Nanobody designs against a Planctomycetia prolyl isomerase

The target was a peptidyl-prolyl cis-trans isomerase from Planctomycetia, or possibly one domain of it. Enzymes of this class speed up rotation about the peptide bond preceding proline. The site spanned several strands, the neighbouring loops and a short helical stretch, and it mixed aromatic and aliphatic side chains with charged ones.

Target sequence: MSQMSVLLKTPKSIVLTNLMMLLIAIAGCGDREYAWDPLRIDSDAPTEHSTTKSGLKYKVLRKGSGDFPLDGDKVWTHFKLSLTDGTVIDNSYRMGFASEFKVGDKNHPVGFNEGMKLIAEGGMIELVMSPEIGYGDTSIGAIPGGSTIIYQIELIKIR

The binder was a nanobody of 122 residues.

Starting sequence: QVQLVESGGGSVQAGGSLRLSCAASGSNFGIVTMGWYRQAPGKQRELVAAISIGGATNYADFVKGRFTISRDNAKNTVYLQMNSLKPEDTAVYYCKADAIDKERRSERYDYWGQGTQVTVSS

Folding the sequences together gives this model.
Amino acid sequence: MSQMSVLLKTPKSIVLTNLMMLLIAIAGCGDREYAWDPLRIDSDAPTEHSTTKSGLKYKVLRKGSGDFPLDGDKVWTHFKLSLTDGTVIDNSYRMGFASEFKVGDKNHPVGFNEGMKLIAEGGMIELVMSPEIGYGDTSIGAIPGGSTIIYQIELIKIR
Amino acid sequence: QVQLVESGGGSVQAGGSLRLSCAASGSNFGIVTMGWYRQAPGKQRELVAAISIGGATNYADFVKGRFTISRDNAKNTVYLQMNSLKPEDTAVYYCKADAIDKERRSERYDYWGQGTQVTVSS
């Protein structure tokens, strides 16, 4: 498992210089503390969303290898929450450390709780939630009423 | 402009509980993250707990399950339930809100409350 504390961190031999290795290592260190990296998406990830019975649309961007969350689990995540016009509402990667959700919490949207059970530990998922399974017709903080929400969630660990 | 109004501080005996509240008010803003920081005399202000608009939470290690942060998005209000209080929890507790300008959504602002004293006696 590429254990590192974590991970990767193997520089390419053909660009190996002390400076290049340093720059590559800095870019690769602390993957929980770096911005979203599209290279962390599976090469065989779906190009189109699947739709559940509730109307939740999702794509598994990176399959995990661990367990799937159950209701009541606390999960460590990184995430990006955005609107369909490209506005980023919230982005945990800017915080530099993982954020916790409790799966099945009644204060989360139905679509979110359903979606969190569709990705294994170590994986990444994109959820698209209509207002009916998301945040409804009333504005909530920075989310306008009637918004379709795009959630990209990296499930780091089930705690 | 966002105004943060804190309440619920006070004095309790060790082992006791307090519930802090912070209501955000104002116009033309969209609250994203709300949270609590604390500052004891002679120490730096430190995160206690934060909760995002989507319900993600962050707790400082010293919380160890004793405190619970929650929010009511309809009221723009954050709560901190503090149980099993210890004398080392004595500090001024500050509410913080991270907000987006509703018209220029690339612009973000931090707002702070004036703080509320929490005192835990032995």

Every structure and binding outcome described here was computed, and none was measured. Residues are numbered sequentially along each chain, not by an antibody scheme. Each design was made from, and compared with, the best one so far, called the template. Mutations were always in the binder.

Design 1. We begin in CDR1, with isoleucine in place of Val32, which rested against the target's Asp90. This design ranked worse than the template. Isoleucine still reached Asp90, but binder Asn58 stopped packing against target Ser99, and binder Ile100 lost target Ile89. The extra carbon may have been enough to disturb the fit elsewhere.

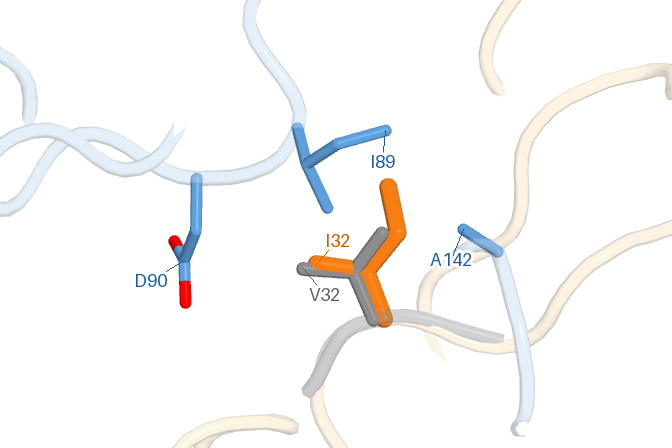
Isoleucine in place of Val32 near target Ile89, Asp90 and Ala142, with the old side chain gray, the new one orange and target residues blue. In every panel, a dashed line is a polar contact in that particular model; some don't hold up in repeat predictions, and the text doesn't count them.

Design 2. In CDR2, phenylalanine went in place of Asn58, which lay against the target's Phe97 and Ser99 and hydrogen-bonded to Ser99 and the Ala98 backbone. Predicted binding was essentially unchanged. The ring kept the packing without the hydrogen bonds, so those bonds were apparently dispensable, or the larger surface made up for them.

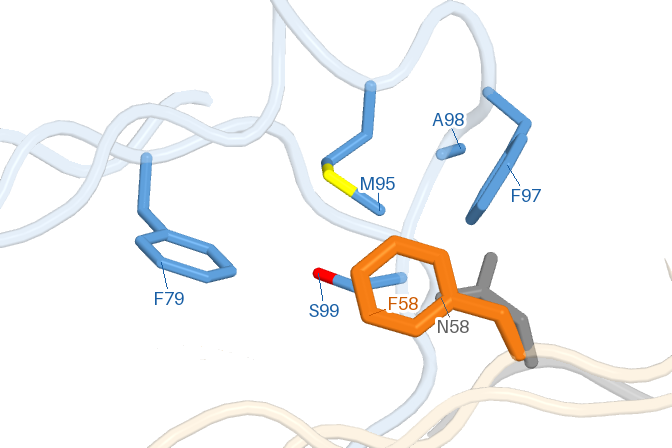
Phenylalanine in place of Asn58, with target Phe97, Ala98 and Ser99.

Design 3. This design had glutamate in place of Thr33, a CDR1 residue that just grazed the target's Asp90. Predicted affinity decreased. The binder shifted, glutamate only brushed target Met95, and binder Asn58 lost its hold on target Ser99. A negative charge so near Asp90 may have been repelled.

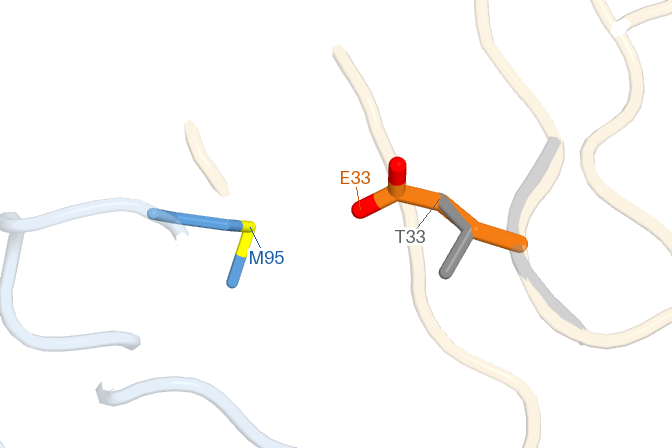
Glutamate in place of Thr33 near target Met95, with the old binder laid onto the new pose.

Design 4. Next came lysine in place of Ala56, whose methyl group in CDR2 sat against the target's Phe79 and Phe101. The design scored far below the template. No reliable binding arrangement emerged, so there were no new contacts to inspect. A long, charged side chain was probably hard to accommodate among those rings.

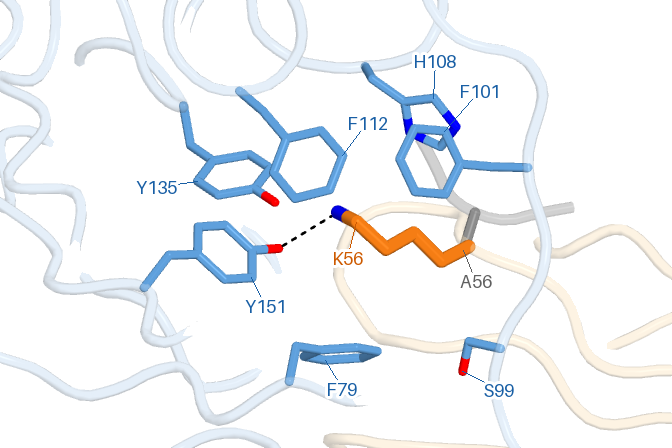
Lysine in place of Ala56, with target Phe79, Phe101, His108 and Tyr151.

Design 5. Nearby, glutamine was put in place of Gly54, whose backbone hydrogen-bonded to the target's His108. The mutation was predicted to diminish binding. Glutamine kept that bond and reached target Phe79, Leu81, Phe101 and Tyr151, while binder Ile100 gained target Ala142. However, the pose moved, and binder Asn58 came away from target Ser99. Burying a polar amide among these largely nonpolar groups may have cost more than the packing returned.

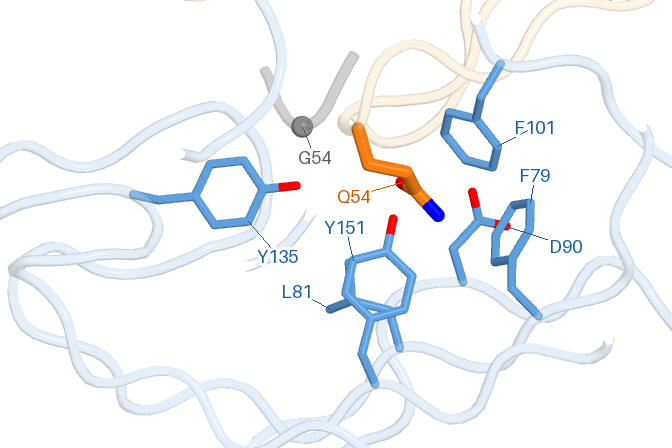
Glutamine in place of Gly54, with target Phe79, Leu81, Phe101 and Tyr151.

Design 6. Two CDR2 mutations came together: leucine in place of Ser52 and aspartate in place of Asn58. The serine had lightly touched the target's Phe79 and Asp90, and the asparagine had engaged target Phe97, Ala98 and Ser99. Predicted binding was greatly reduced, and the complex could not be modelled with confidence. Crowding by leucine or a charge beside Phe97 could have been responsible, but neither was tested alone.

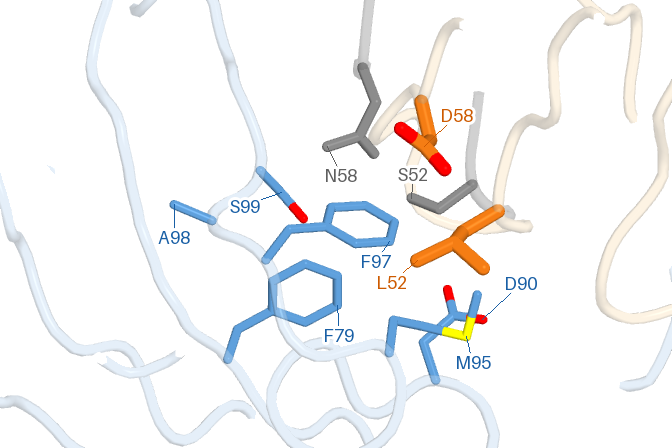
Leucine in place of Ser52 and aspartate in place of Asn58, with target Phe79, Asp90, Phe97 and Ser99.

Design 7. Turning to CDR3, we have tyrosine in place of Arg105, which formed a salt bridge with the target's Asp85 and leaned on target Thr87. This ranked about level with the template. Tyrosine packed against target Thr87 and Ile89 and hydrogen-bonded to the Ala142 backbone, and a salt bridge appeared between binder Asp98 and target Arg94. Either the gains offset the loss, or the original bridge mattered little.

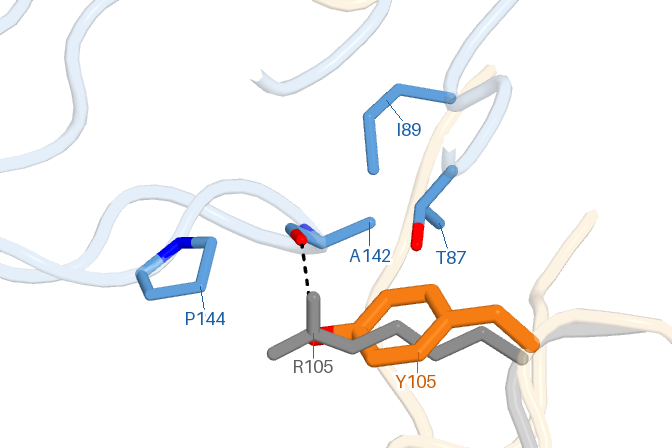
Tyrosine in place of Arg105 near target Thr87, Ile89 and Ala142, with the old binder laid onto the new pose.

Design 8. Back in CDR1, leucine went in place of Val32, the residue lying against the target's Asp90. Predicted affinity fell sharply, and no dependable pose was found. Since isoleucine had also fared worse, the likely lesson was that this spot had room for valine and little more.

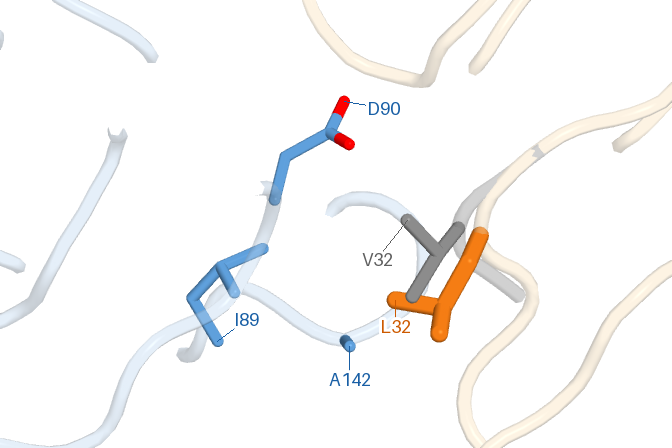
Leucine in place of Val32, with target Ile89, Asp90 and Ala142.

Design 9. This design combined lysine in place of Gly30 with proline in place of Ala56. The glycine, in CDR1, had skimmed the target's Gly141 and Ala142, while the alanine met target Phe79 and Phe101. It ranked far worse, with the binder's placement left uncertain. Replacing glycine and introducing proline both restrict the backbone, so either loop might have lost a shape it needed.

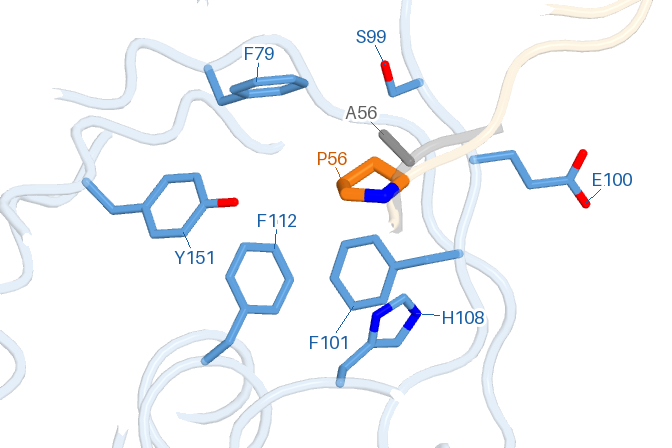
Proline in place of Ala56, with target Phe79, Glu100 and Phe101.

Design 10. Here phenylalanine stood in place of Arg105, the partner of the target's Asp85 and Thr87. Predicted binding hardly changed. The ring found no lasting contact with the target, yet did about as well as arginine or tyrosine. This suggested that the position contributed little, perhaps because exposed salt bridges compete with water.

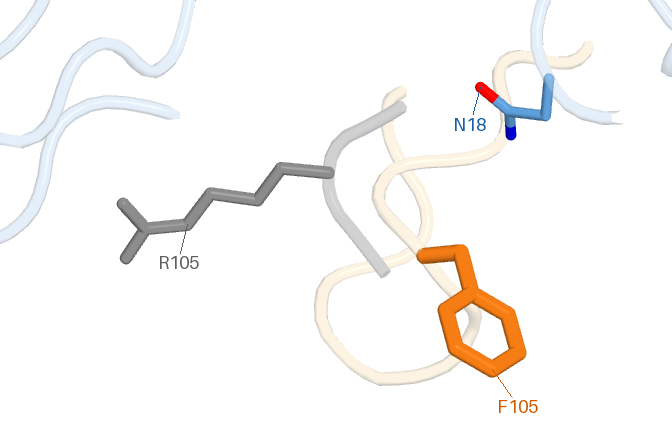
Phenylalanine in place of Arg105 near target Asn18, with the old binder laid onto the new pose.

Design 11. The mutation was glycine in place of Ala56, removing the methyl group that touched the target's Phe79 and Phe101. This design scored above the template and replaced it. Glycine only brushed target Ser99, Glu100 and Phe101, and binder Asn58 no longer packed against Ser99. The contacts did not explain the gain, though glycine may have relieved crowding or let the CDR2 turn relax.

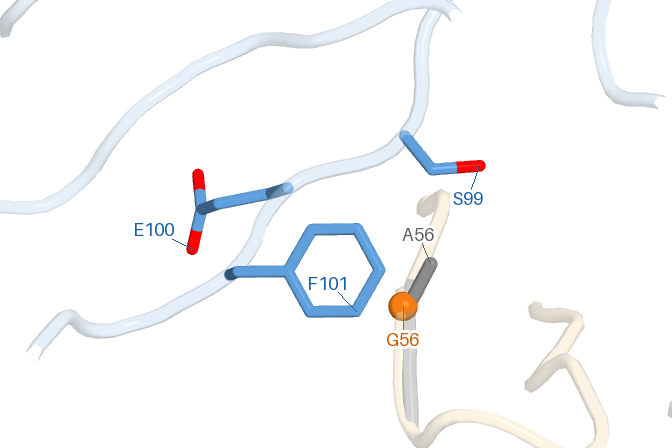
Glycine in place of Ala56 near target Ser99, Glu100 and Phe101, with the old binder laid onto the new pose.

Design 12. On the Gly56 template came valine in place of Ile53 and tyrosine in place of Asn58. The isoleucine had touched the target's Asp90 and its loop from Ile140 to Ile143. The asparagine had packed against target Phe97 and bonded to the Ala98 backbone. Predicted affinity increased, and both mutations were carried forward. Valine kept only Ile140 and Ile143, and tyrosine kept Phe97 without the hydrogen bond. An aromatic pairing or an easier fit against the loop might have helped, but the credit could not be divided.

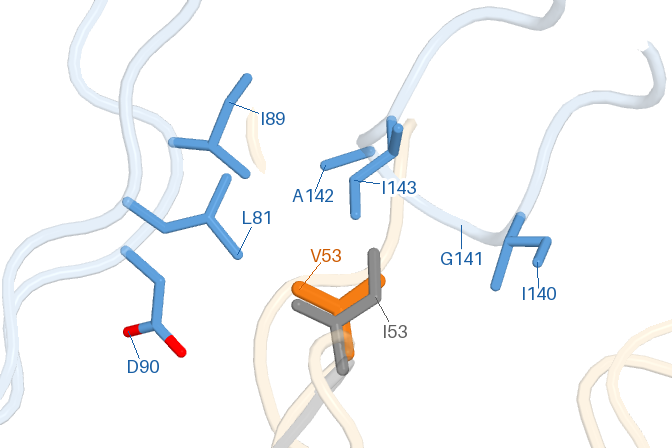
Valine in place of Ile53, with target Asp90, Ile140, Gly141, Ala142 and Ile143.

Design 13. In CDR3, leucine went in place of Arg108, which hydrogen-bonded to the backbone of the target's Val88 and Ile89 but lay near the positive charge of target Arg94. The mutation was predicted to boost binding, and this became the template. Leucine packed against Arg94 and the pose shifted. Binder Val53 gained target Gly141, binder Tyr58 gained target Ser92, and the backbone of binder Thr57 bonded to target Ser99. Removing the repulsion probably outweighed the lost hydrogen bonds.

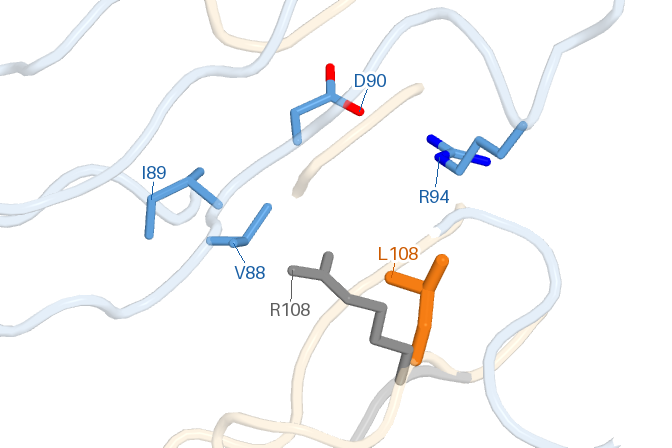
Leucine in place of Arg108, with target Val88, Ile89 and Arg94.

Design 14. This one had lysine in place of Thr57 and valine in place of Lys102. The CDR2 threonine had hydrogen-bonded to the target's Ser99 and Glu100, largely through its own backbone, while the CDR3 lysine had no stable contact. Predicted binding was about the same, so the template stayed. Lys57 preserved the bonds made by its backbone and lost only the side-chain bond to Glu100, and Val102 remained unengaged. The main chain seemed to be what counted at position 57.

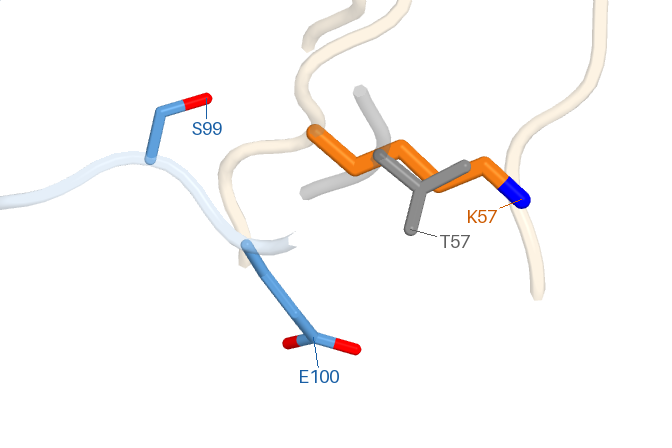
Lysine in place of Thr57, with target Ser99 and Glu100.

Design 15. Lysine in place of Thr57, the neighbour of the target's Ser99 and Glu100, was now paired with aspartate in place of Asn28, a CDR1 residue with no persistent contact. The design scored level with the template and was not kept. The backbone bonds survived again, Asp28 found no partner, and binder Ile100 lost target Ala142. This supported the view that position 57 tolerated a different side chain.

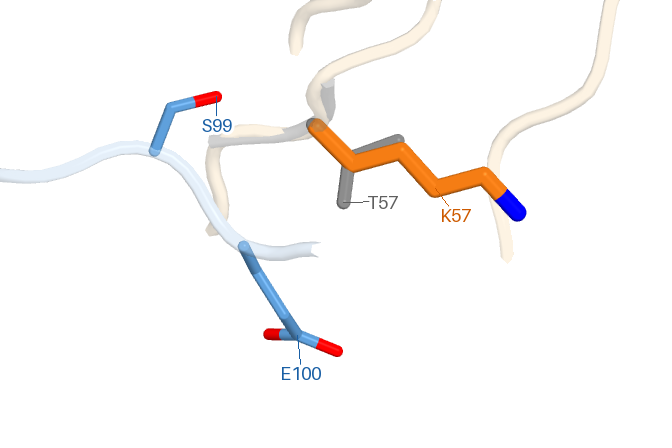
Lysine in place of Thr57 in the design with Asp28, shown with target Ser99 and Glu100.

Design 16. Arginine was put in place of Gly56, which made only glancing contact with the target's Ser99, Glu100 and Phe101. Predicted binding was reduced. In a shifted pose, arginine packed against target Phe79, Phe101 and Phe112 and hydrogen-bonded to His108 and Tyr151. These contacts apparently did not repay burying a charge and losing glycine's flexibility, in keeping with the earlier lysine result.

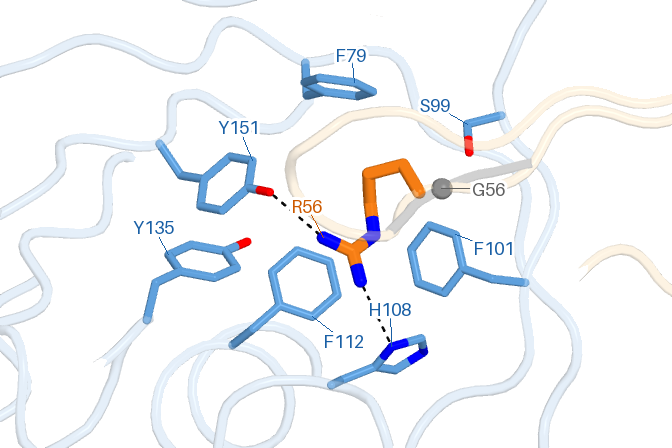
Arginine in place of Gly56, with target Phe79, Phe101, His108, Phe112 and Tyr151.

Design 17. This design carried threonine in place of Tyr58 and glutamine in place of Arg105. The tyrosine had by now spread across the target's Ser92, Met95, Phe97, Ala98 and Ser99, and the arginine paired with target Asp85. The pair ranked worse. Threonine retained only Phe97 and a hydrogen bond to the Ala98 backbone, while glutamine made no consistent contact. The pose moved, separating binder Thr57 from target Ser99 and binder Tyr59 from target Glu100. Given the earlier tolerance at position 105, losing the ring was the likelier cause, though it was not isolated.

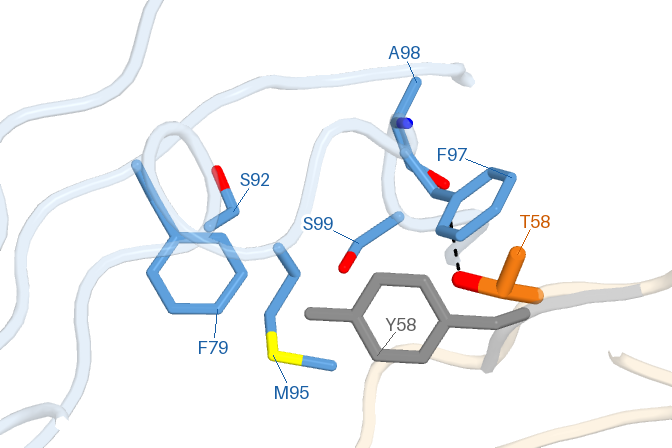
Threonine in place of Tyr58, with target Ser92, Met95, Phe97, Ala98 and Ser99.

Design 18. In CDR2, proline went in place of Gly55 and phenylalanine in place of Tyr59. The glycine had grazed the target's Phe101 and His108, and the tyrosine had rested on target Glu100. Predicted affinity held about steady, leaving the template in place. Proline packed against target His108, Phe112 and Tyr151, phenylalanine kept Glu100, and binder Ser52 bonded to target Asp90. Meanwhile, binder Val53 lost target Gly141, and the backbones of binder Gly54 and Thr57 lost their bonds to target Tyr135 and Ser99, respectively. Gains and losses plausibly cancelled.

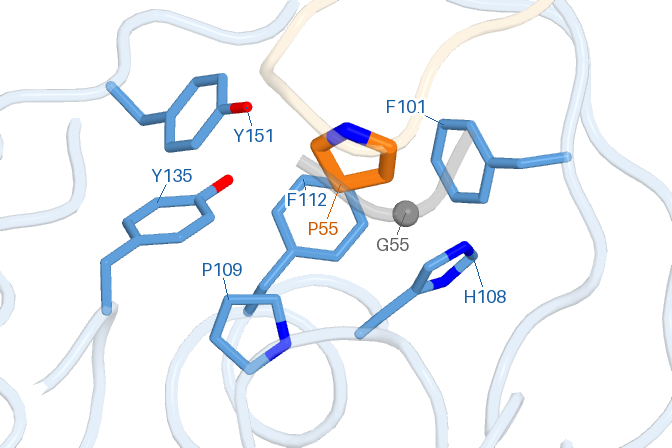
Proline in place of Gly55, with target His108, Phe112 and Tyr151.

The best design overall was design 13, with valine in place of Ile53, glycine in place of Ala56, tyrosine in place of Asn58 and leucine in place of Arg108. It ranked far better than the starting nanobody, and its interface was predicted with confidence.

Final sequence: QVQLVESGGGSVQAGGSLRLSCAASGSNFGIVTMGWYRQAPGKQRELVAAISVGGGTYYADFVKGRFTISRDNAKNTVYLQMNSLKPEDTAVYYCKADAIDKERRSELYDYWGQGTQVTVSS

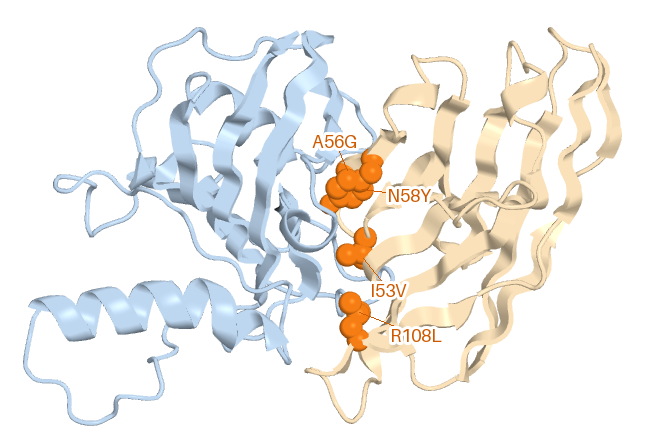
The whole final complex, with the target pale blue, the binder pale orange and the side chains that differ from the start as orange spheres.

So what did this target want? The predictions favored an interface centred on a compact CDR2. Binder Val53 lay against the target's Ile140 to Ile143 loop, with help from framework Asn73. Glycine was preferred at binder positions 54 and 56, and the backbone at 57 paired with target Glu100. An aromatic ring at 58 covered the patch around target Phe97, although its benefit appeared only alongside the mutation to Val53.

In CDR1, the predictions favored valine at 32 against target Asp90, with the backbone of binder Ile31 bonded to target Ala142. Around target Arg94, they favored nonpolar leucine at binder position 108, while binder Thr33 and Asp98 supplied a hydrogen bond and a salt bridge. Position 105 and the side chain at 57 appeared permissive.

The things to avoid, by these predictions, were extra bulk at 32, an acid at 33, a positive charge at 108 beside target Arg94, and long polar or charged side chains at 54 or 56, even when they added contacts in the target's aromatic pocket.